Fitting a minibinder to a beta-hydroxyacyl-ACP dehydratase

A surface that mixes greasy side chains, charges and exposed backbone poses a chemical problem: a binder must cover the nonpolar parts without leaving polar groups buried and unpartnered. The site on this beta-hydroxyacyl-ACP dehydratase from Planctomycetota was such a surface, built from helices, strands and loops. All structures and effects on binding described here came from computational prediction, not from experiment.

Target sequence: MRWFWVDRFEEFVRGRSATAVKNVSLAEEHLHDHFPGAALMPNSLVVEGMAQTAGLLVADAIEFNRRVVLAKVAAAEFHFDAVPGDTIRFQAEVLDLKPTGSLTRVRSTVGERVQGEAELFFAHLEPGEGVPKLFEPHELLRWLDQMHIYDVGRDAAGQPLARPDW

Starting 90-residue minibinder: HESPEEKDERRRRENKVIAAFLIRKIESMSEVLSEEEREELKNFVLELLRKNNTAFLLILLYTLRNYGEEEAKVYMKVIKEVYEADVAAQ

Predicted starting complex, target first:
């Protein structure tokens, strides 16, 4: 089972917004593992894509200094089911960012159709008892590279994101 | 097309599937959760199911899928606290 459900980022603006892409296929093992007998793209997997997209946007904005934990989903609406063969885009934007938590809005689309939308609240937890220390830097960088963040990412000034030298 | 009633029925069925998975996973976490902690978390899942609270069921599912068991233990307690604060604010 993969840690990142989304395939890659198409847009990433540090501290502001990001767009990630998932291509849904009939052979997706995690669709079958997640809900045996479910042939559709259930809203649980849409929320997972939303949370991974928005969570990484927030984690980057706070420089991976705290664990970003999905703590609440509000204003959630889902208008139709995505199916195998669809390409889903998760468009996240930061609405509020504080040291202890954040609020994002995420929209999922299939083509021009808005499939769903939600507001996601994240708690930012300090490393400590039961909250692991930061990711191993080489593992984190490998995942960020696989997601194409440094290929498409920009900082607030519009400059390409610098790959960290952790 | 689904009617509103058909959509609600499907959501209730899906919530039951999610809750069953969460309860089984929580029971399997005996090396990191005490019996008391497992009972508390299972009761939380059952309350969410009774309330038809899809959002919090999905947050718990996301947590158990995306984190190791030690980490998930901590995060589920945070999620429960957020839920309790939401209920108190109503």
């Amino acid at each position: 089972m993969r840690w990142f459900w989304v395939d890659r980022f198409e847009e990433f603006v540090r501290g502001r917004s990001a767009t990630a892409v998932k291509n849904v296929s009939l052979a997706e093992e995690h669709l079958h593992d997640h809900f045996p007998g479910a042939a559709l793209m259930p809203n649980s997997l849409v929320v997972e894509g939303m949370a991974q997209t928005a969570g990484l946007l927030v984690a980057d904005a706070i420089e991976f200094n705290r664990r970003v934990v999905l703590a609440k989903v509000a204003a959630a609406e889902f208008h139709f089911d995505a199916v195998p063969g669809d390409t889903i885009r998760f468009q996240a934007e930061v609405l509020d960012l504080k040291p202890t938590g954040s609020l994002t809005r995420v929209r999922s689309t299939v083509g021009e159709r808005v499939q769903g939308e939600a507001e996601l609240f994240f708690a930012h937890l300090e490393p400590g008892e039961g909250v692991p220390k930061l990711f191993e830097p080489h593992e984190l960088l490998r995942w960020l590279d696989q997601m194409h963040i440094y290929d498409v990412g920009r900082d607030a000034a519009g400059q390409p994101l610098a790959r960290p030298d952790w | 097309h689904e009617s509103p009633e058909e959509k609600d029925e499907r959501r209730r069925r899906e919530n039951k599937v999610i809750a069953a998975f969460l309860i089984r996973k929580i029971e399997s976490m005996s090396e990191v959760l005490s019996e008391e902690e497992r009972e508390e978390l299972k009761n939380f899942v059952l309350e969410l199911l009774r309330k038809n609270n899809t959002a919090f069921l999905l947050i718990l599912l996301y947590t158990l899928r995306n984190y190791g068991e030690e980490e998930a233990k901590v995060y589920m307690k945070v999620i429960k606290e957020v839920y309790e604060a939401d209920v108190a604010a109503q």

At the start, the binder's third helix lay against the target's helical stretch from Ser44 to Gln52 and the strand from Leu70 to Val73. The fourth helix met that strand and the region around target Leu125, while the first reached the loop bearing target Phe35. Each candidate was made from, and compared with, the best design so far, called the incumbent.

Following Tyr62Leu + Asn66Phe, the complex showed greatly impaired predicted binding. In the binder's third helix, Tyr62 had packed against target Glu48, Ala51 and Leu70, and Asn66 had hydrogen-bonded to target Glu48 and Gln52. Leucine reached only Val47 and Glu48, while phenylalanine, whose side chain cannot make such bonds, rested on target Trp3 and Gln52. Either the smaller footprint or the lost polar pairing could have been responsible.

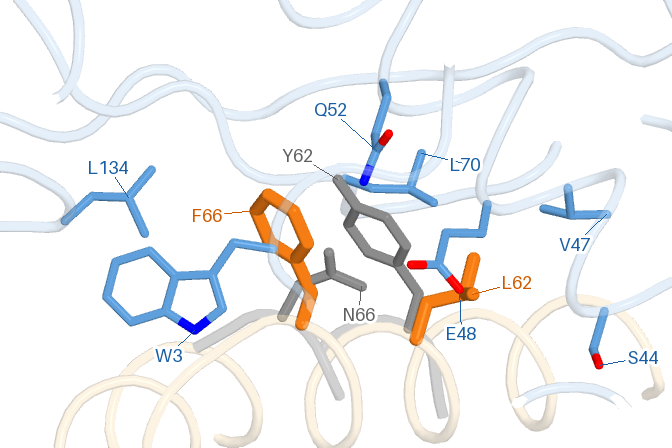
Tyr62Leu + Asn66Phe near target Trp3, Val47, Glu48, Gln52 and Leu70, with old side chains gray, new ones orange and target residues blue. These views use one predicted model apiece and draw its polar contacts as dashes; the discussion ignores those that don't recur across predictions.

When Tyr75Leu was introduced into the incumbent, modelled binding declined sharply. From the fourth helix, the tyrosine had spanned target Val69 and Leu125, whereas leucine touched only Val69. Binder Val82 also lost its hold on target Ala71 and Lys72. The ring's reach across this nonpolar patch probably helped seat the whole helix.

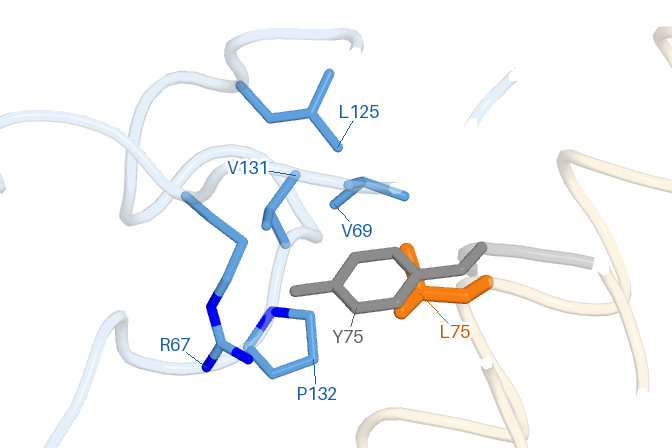
Tyr75Leu with target Arg67, Val69, Leu125, Val131 and Pro132.

For the Tyr62Ala + Val78Ile variant, binding was expected to be far weaker than the incumbent's. The model could not place the binder reliably, leaving no new contacts to read. Alanine removed the ring that had covered target Ala51 and Leu70, and isoleucine enlarged a fourth-helix residue that had grazed target Ala123 and Leu125. Losing the ring was a plausible cause, though it was not tested alone.

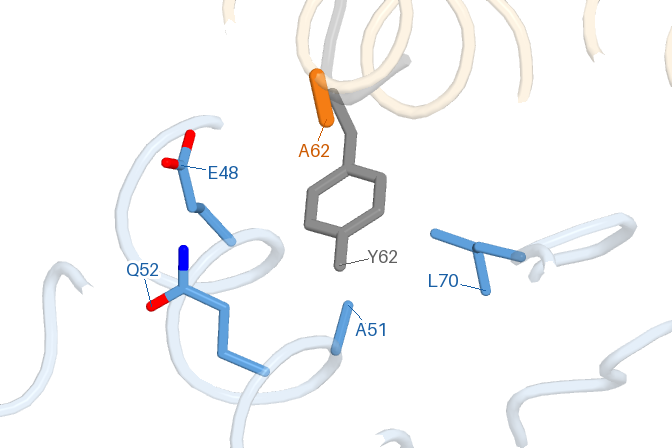
Tyr62Ala, laid onto the earlier design's pose, with target Glu48, Ala51, Gln52 and Leu70.

With Phe21Trp + Ile79Val, predicted affinity for the target increased. Phe21, in the binder's first helix, had made no consistent contact, and the larger tryptophan just reached target His34. In the fourth helix, Ile79 had brushed target Leu70 and Ala71, and the smaller valine brushed only Leu70. Such faint contacts did not explain the gain or show which mutation supplied it. Both were carried forward in the new incumbent.

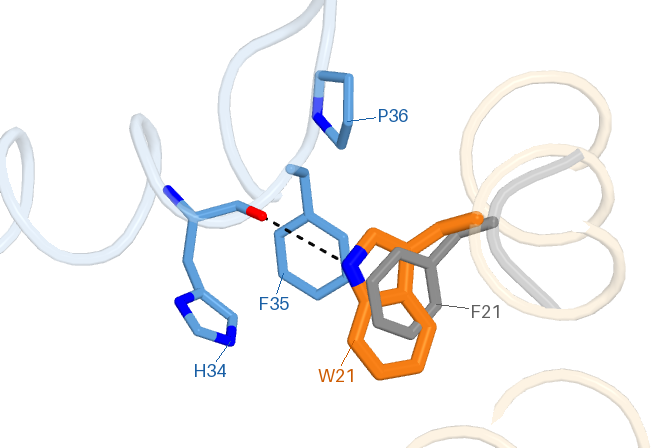
Phe21Trp beside target His34, Phe35 and Pro36.

Following Arg65Leu, modelled binding was severely impaired. The arginine, in the third helix, had formed a salt bridge with target Glu48, and leucine instead leaned on target Trp5. Because the mutation removed the charge and also replaced a long, flexible side chain with a short, branched one, the loss could not be pinned on the salt bridge alone.

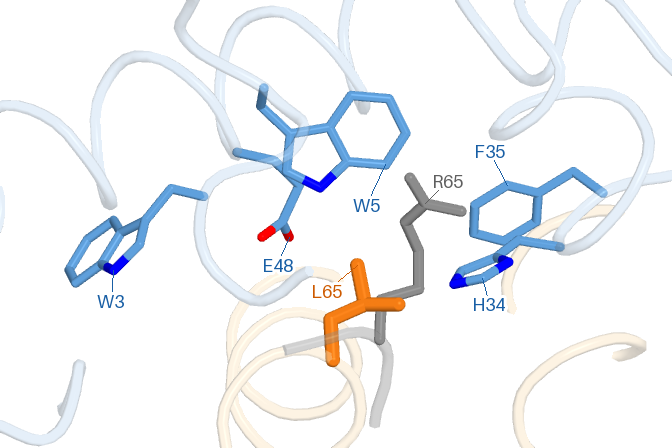
Arg65Leu with target Trp3, Trp5, His34, Phe35 and Glu48.

When Arg10Lys + Asn66Thr was introduced, predicted binding fell steeply. In the first helix, lysine preserved the salt bridge to target Asp81. The shorter threonine still hydrogen-bonded to target Gln52 but no longer to Glu48. The binder also shifted, breaking the salt bridge between its Asp86 and target Lys72. Position 66 was the likelier culprit, although the paired mutations left that unproven.

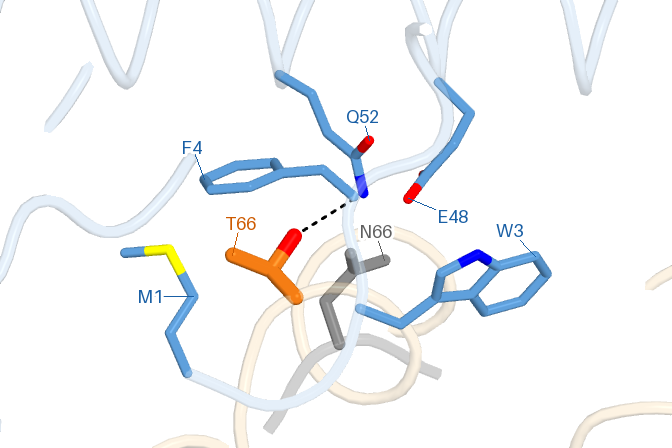
Asn66Thr with target Met1, Trp3, Phe4, Glu48 and Gln52.

For the Ile59Gln variant, computed binding was much weaker than the incumbent's. This third-helix isoleucine had lain against target Leu70, Lys72 and Val73. Glutamine kept that packing, added Ala71 and hydrogen-bonded to the backbone of target Ala71, Lys72 and Val73. More contacts therefore did not make a better design. A long polar side chain may have fitted poorly so close to the strand, with the new bonds failing to repay the cost of shedding water.

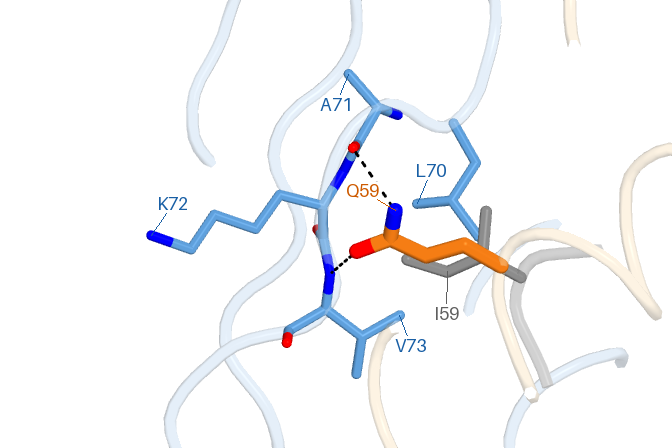
Ile59Gln against target Leu70, Ala71, Lys72 and Val73.

With Leu61Gln, affinity was predicted to stay about where it was. The leucine, also in the third helix, had packed against target Phe35, while glutamine only skimmed target Ser44. That hydrophobic contact was apparently dispensable. With no gain to show, the mutation was not kept.

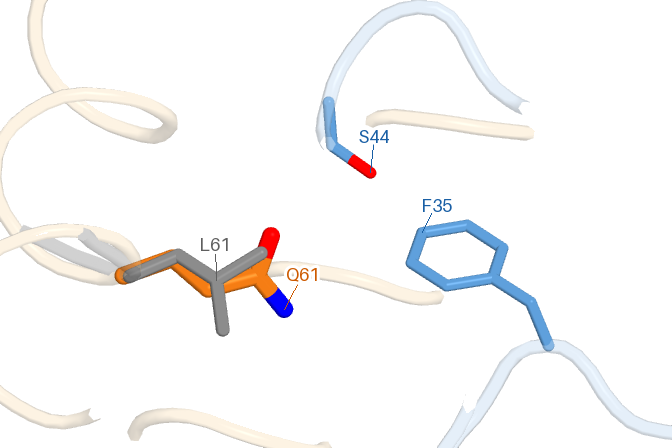
Leu61Gln with target Phe35 and Ser44.

Following Arg65Lys + Val79Leu, the complex showed impaired predicted binding. Despite keeping the positive charge, lysine gave up the salt bridge to target Glu48 and packed on target Trp3, with which it also made a backbone-to-backbone hydrogen bond. The larger leucine at position 79 pressed on target Val69 and Ala71. The binder moved, and its Tyr62 and Asn66 both lost Glu48. Either mutation might have driven the shift.

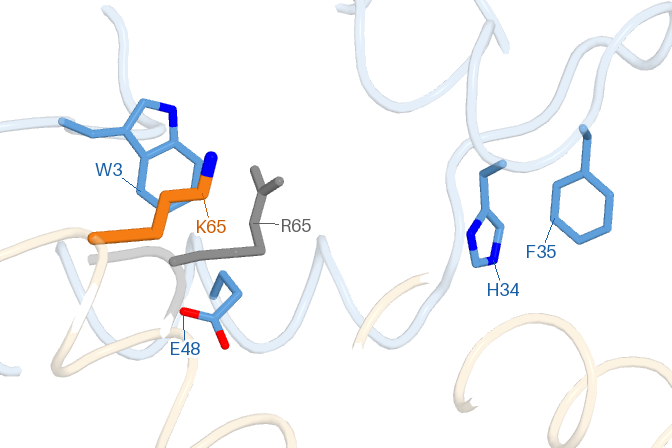
Arg65Lys with target Trp3, His34, Phe35 and Glu48.

When Ile59Tyr was introduced into the incumbent, modelled binding deteriorated greatly, and no dependable arrangement of the complex emerged. Isoleucine had already been in contact with the target strand at Leu70, Lys72 and Val73, so there was probably no room for a large, rigid ring.

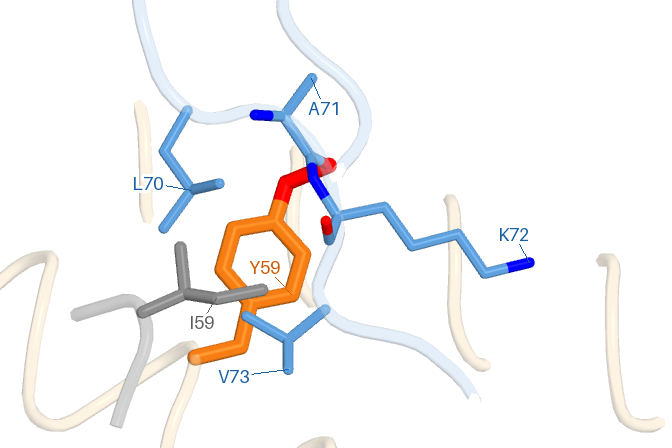
Ile59Tyr with target Leu70, Ala71, Lys72 and Val73.

For the Ala55Ser + Ile59Phe variant, binding was expected to be far weaker. Serine, in the third helix, kept alanine's packing on target Val73 and added a hydrogen bond to its backbone. Phenylalanine touched target Leu70 and Ala71 but lost Lys72 and Val73, and binder Tyr75 came away from target Leu125. Bulk at position 59 may have disturbed the fit, as the tyrosine there had suggested, but a cost from serine could not be excluded.

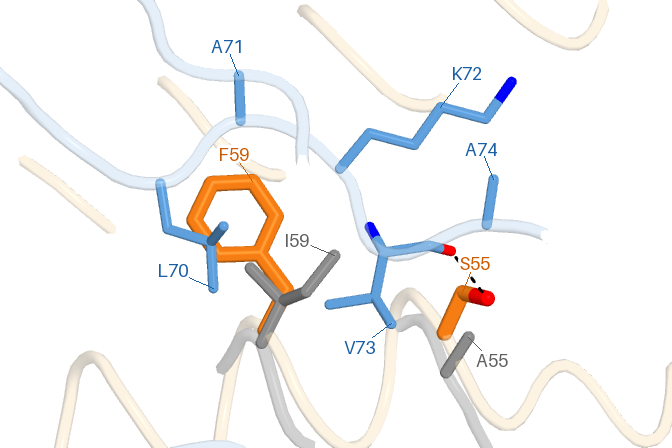
Ala55Ser + Ile59Phe along the target strand from Leu70 to Ala74.

With Asn66Asp + Val78Ala, predicted affinity dropped drastically, and the model found no convincing placement for the binder. Aspartate replaced an amide that had hydrogen-bonded to target Glu48 and Gln52 with a negative charge, which Glu48 would tend to repel. Alanine trimmed a side chain that had only lightly touched target Ala123 and Leu125. Repulsion was a reasonable inference, but the two effects were not separated.

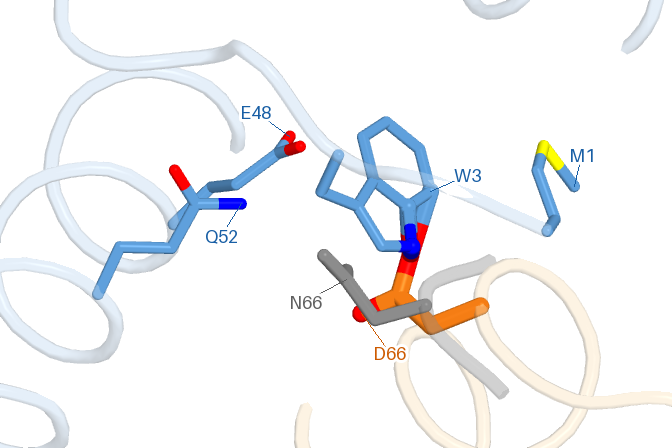
Asn66Asp with target Met1, Trp3, Glu48 and Gln52.

Following Ile59Ala, the complex showed improved predicted binding. Alanine packed on target Leu70 and Ala71, giving up isoleucine's contacts with Lys72 and Val73. The binder's first helix also changed partners: Lys7 and Arg11 formed salt bridges with target Glu77, Val17 met target Leu40, and Arg10 released target Asp81. Binder Asn66 lost its bond to target Gln52. Taken with the glutamine and aromatic variants, this suggested a tight space where a small side chain let the helix settle against the strand. Ala59 joined Trp21 and Val79 in the new incumbent.

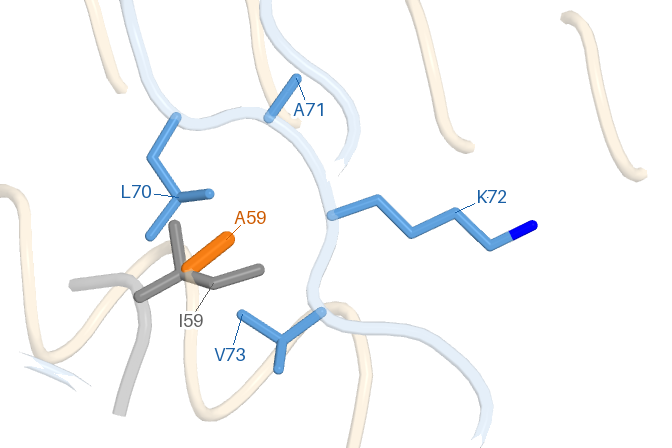
Ile59Ala against target Leu70, Ala71, Lys72 and Val73.

When Arg24Met + Tyr62Phe was introduced, computed binding held steady. Position 24, in the first helix, made no lasting target contact with either side chain. Phenylalanine retained tyrosine's packing on target Glu48, Ala51 and Leu70 and added Gln52. Set beside the leucine and alanine variants, this implied that the ring mattered more than its hydroxyl. The incumbent stayed.

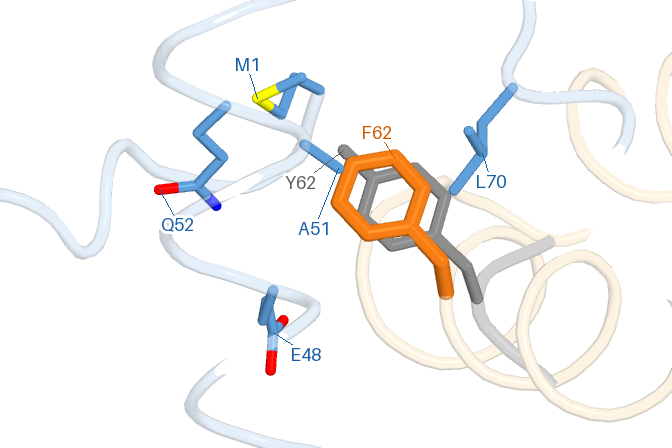
Tyr62Phe with target Met1, Glu48, Ala51, Gln52 and Leu70.

For the Arg65Met + Tyr67Trp variant, predicted binding was on par with the incumbent's. Arg65 had by now been packing on target Phe35 as well as pairing with Glu48, and methionine kept only the packing. In the binder's adjoining loop, Tyr67 had grazed target Met1 and Val68, and tryptophan lay more fully on Met1. The salt bridge was thus not essential in this setting. Methionine's long, unbranched chain may have stood in for arginine's, or tryptophan may have offset a loss. Neither mutation was retained.

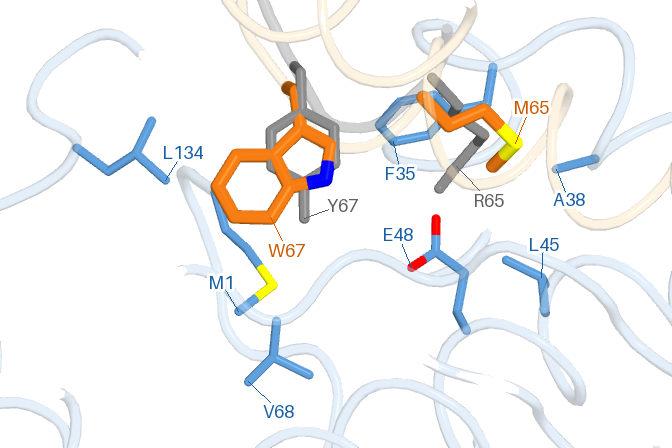
Arg65Met + Tyr67Trp with target Met1, Phe35, Leu45, Glu48, Val68 and Leu134.

With Glu14Gln + Arg24Ala, affinity was expected to remain essentially unchanged. In the first helix, Glu14 had packed against target Leu40, and glutamine moved to neighboring Met41. Position 24 again had no stable partner. Neither charge appeared to contribute much, and the incumbent was kept.

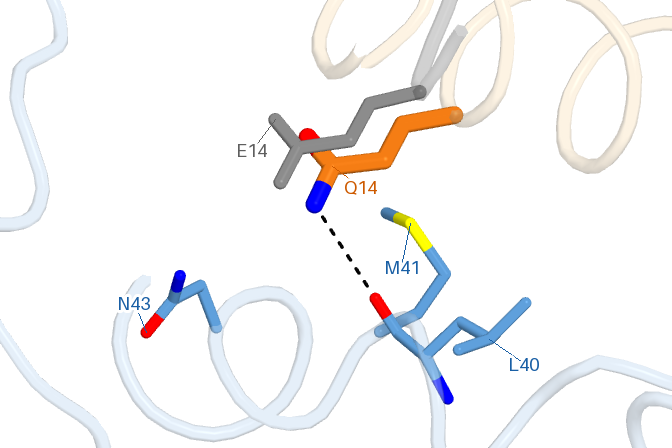
Glu14Gln with target Leu40, Met41 and Asn43.

The best design overall carried Phe21Trp + Ile59Ala + Ile79Val. Its predicted binding was far better than the starting design's, and its interface was modelled with confidence. In that complex, binder Trp21 packed on target Pro36 and hydrogen-bonded to its backbone.

Final sequence: HESPEEKDERRRRENKVIAAWLIRKIESMSEVLSEEEREELKNFVLELLRKNNTAFLLALLYTLRNYGEEEAKVYMKVVKEVYEADVAAQ

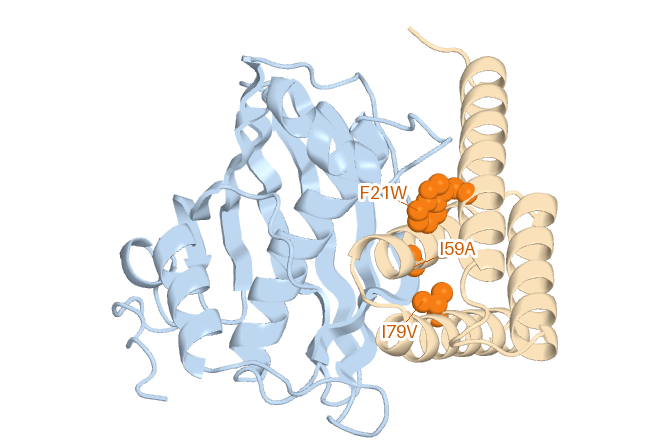
The whole final complex, with the target pale blue, the binder pale orange and side chains that differ from the start as orange spheres.

For this target, the predictions favored an interface carried by the binder's third and fourth helices. The clearest preferences were a small side chain at binder position 59, against target Leu70 and Ala71, and tyrosine rather than leucine at 75, spanning target Val69 and Leu125. Paired mutations also pointed to an aromatic ring at 62, over target Ala51 and Leu70, and asparagine at 66, bonded to target Glu48. Arginine suited position 65, although methionine was tolerated alongside Trp67. Trp21 and Val79 were favored as a pair, while positions 14, 24 and 61 accepted the changes tried.

The predictions argued against bulky or long polar residues at binder position 59, leucine at 65 or 75 and, less certainly, shrinking 62 or placing a negative charge beside target Glu48. Throughout, they rewarded side chains that fitted the available space more reliably than they rewarded added contacts.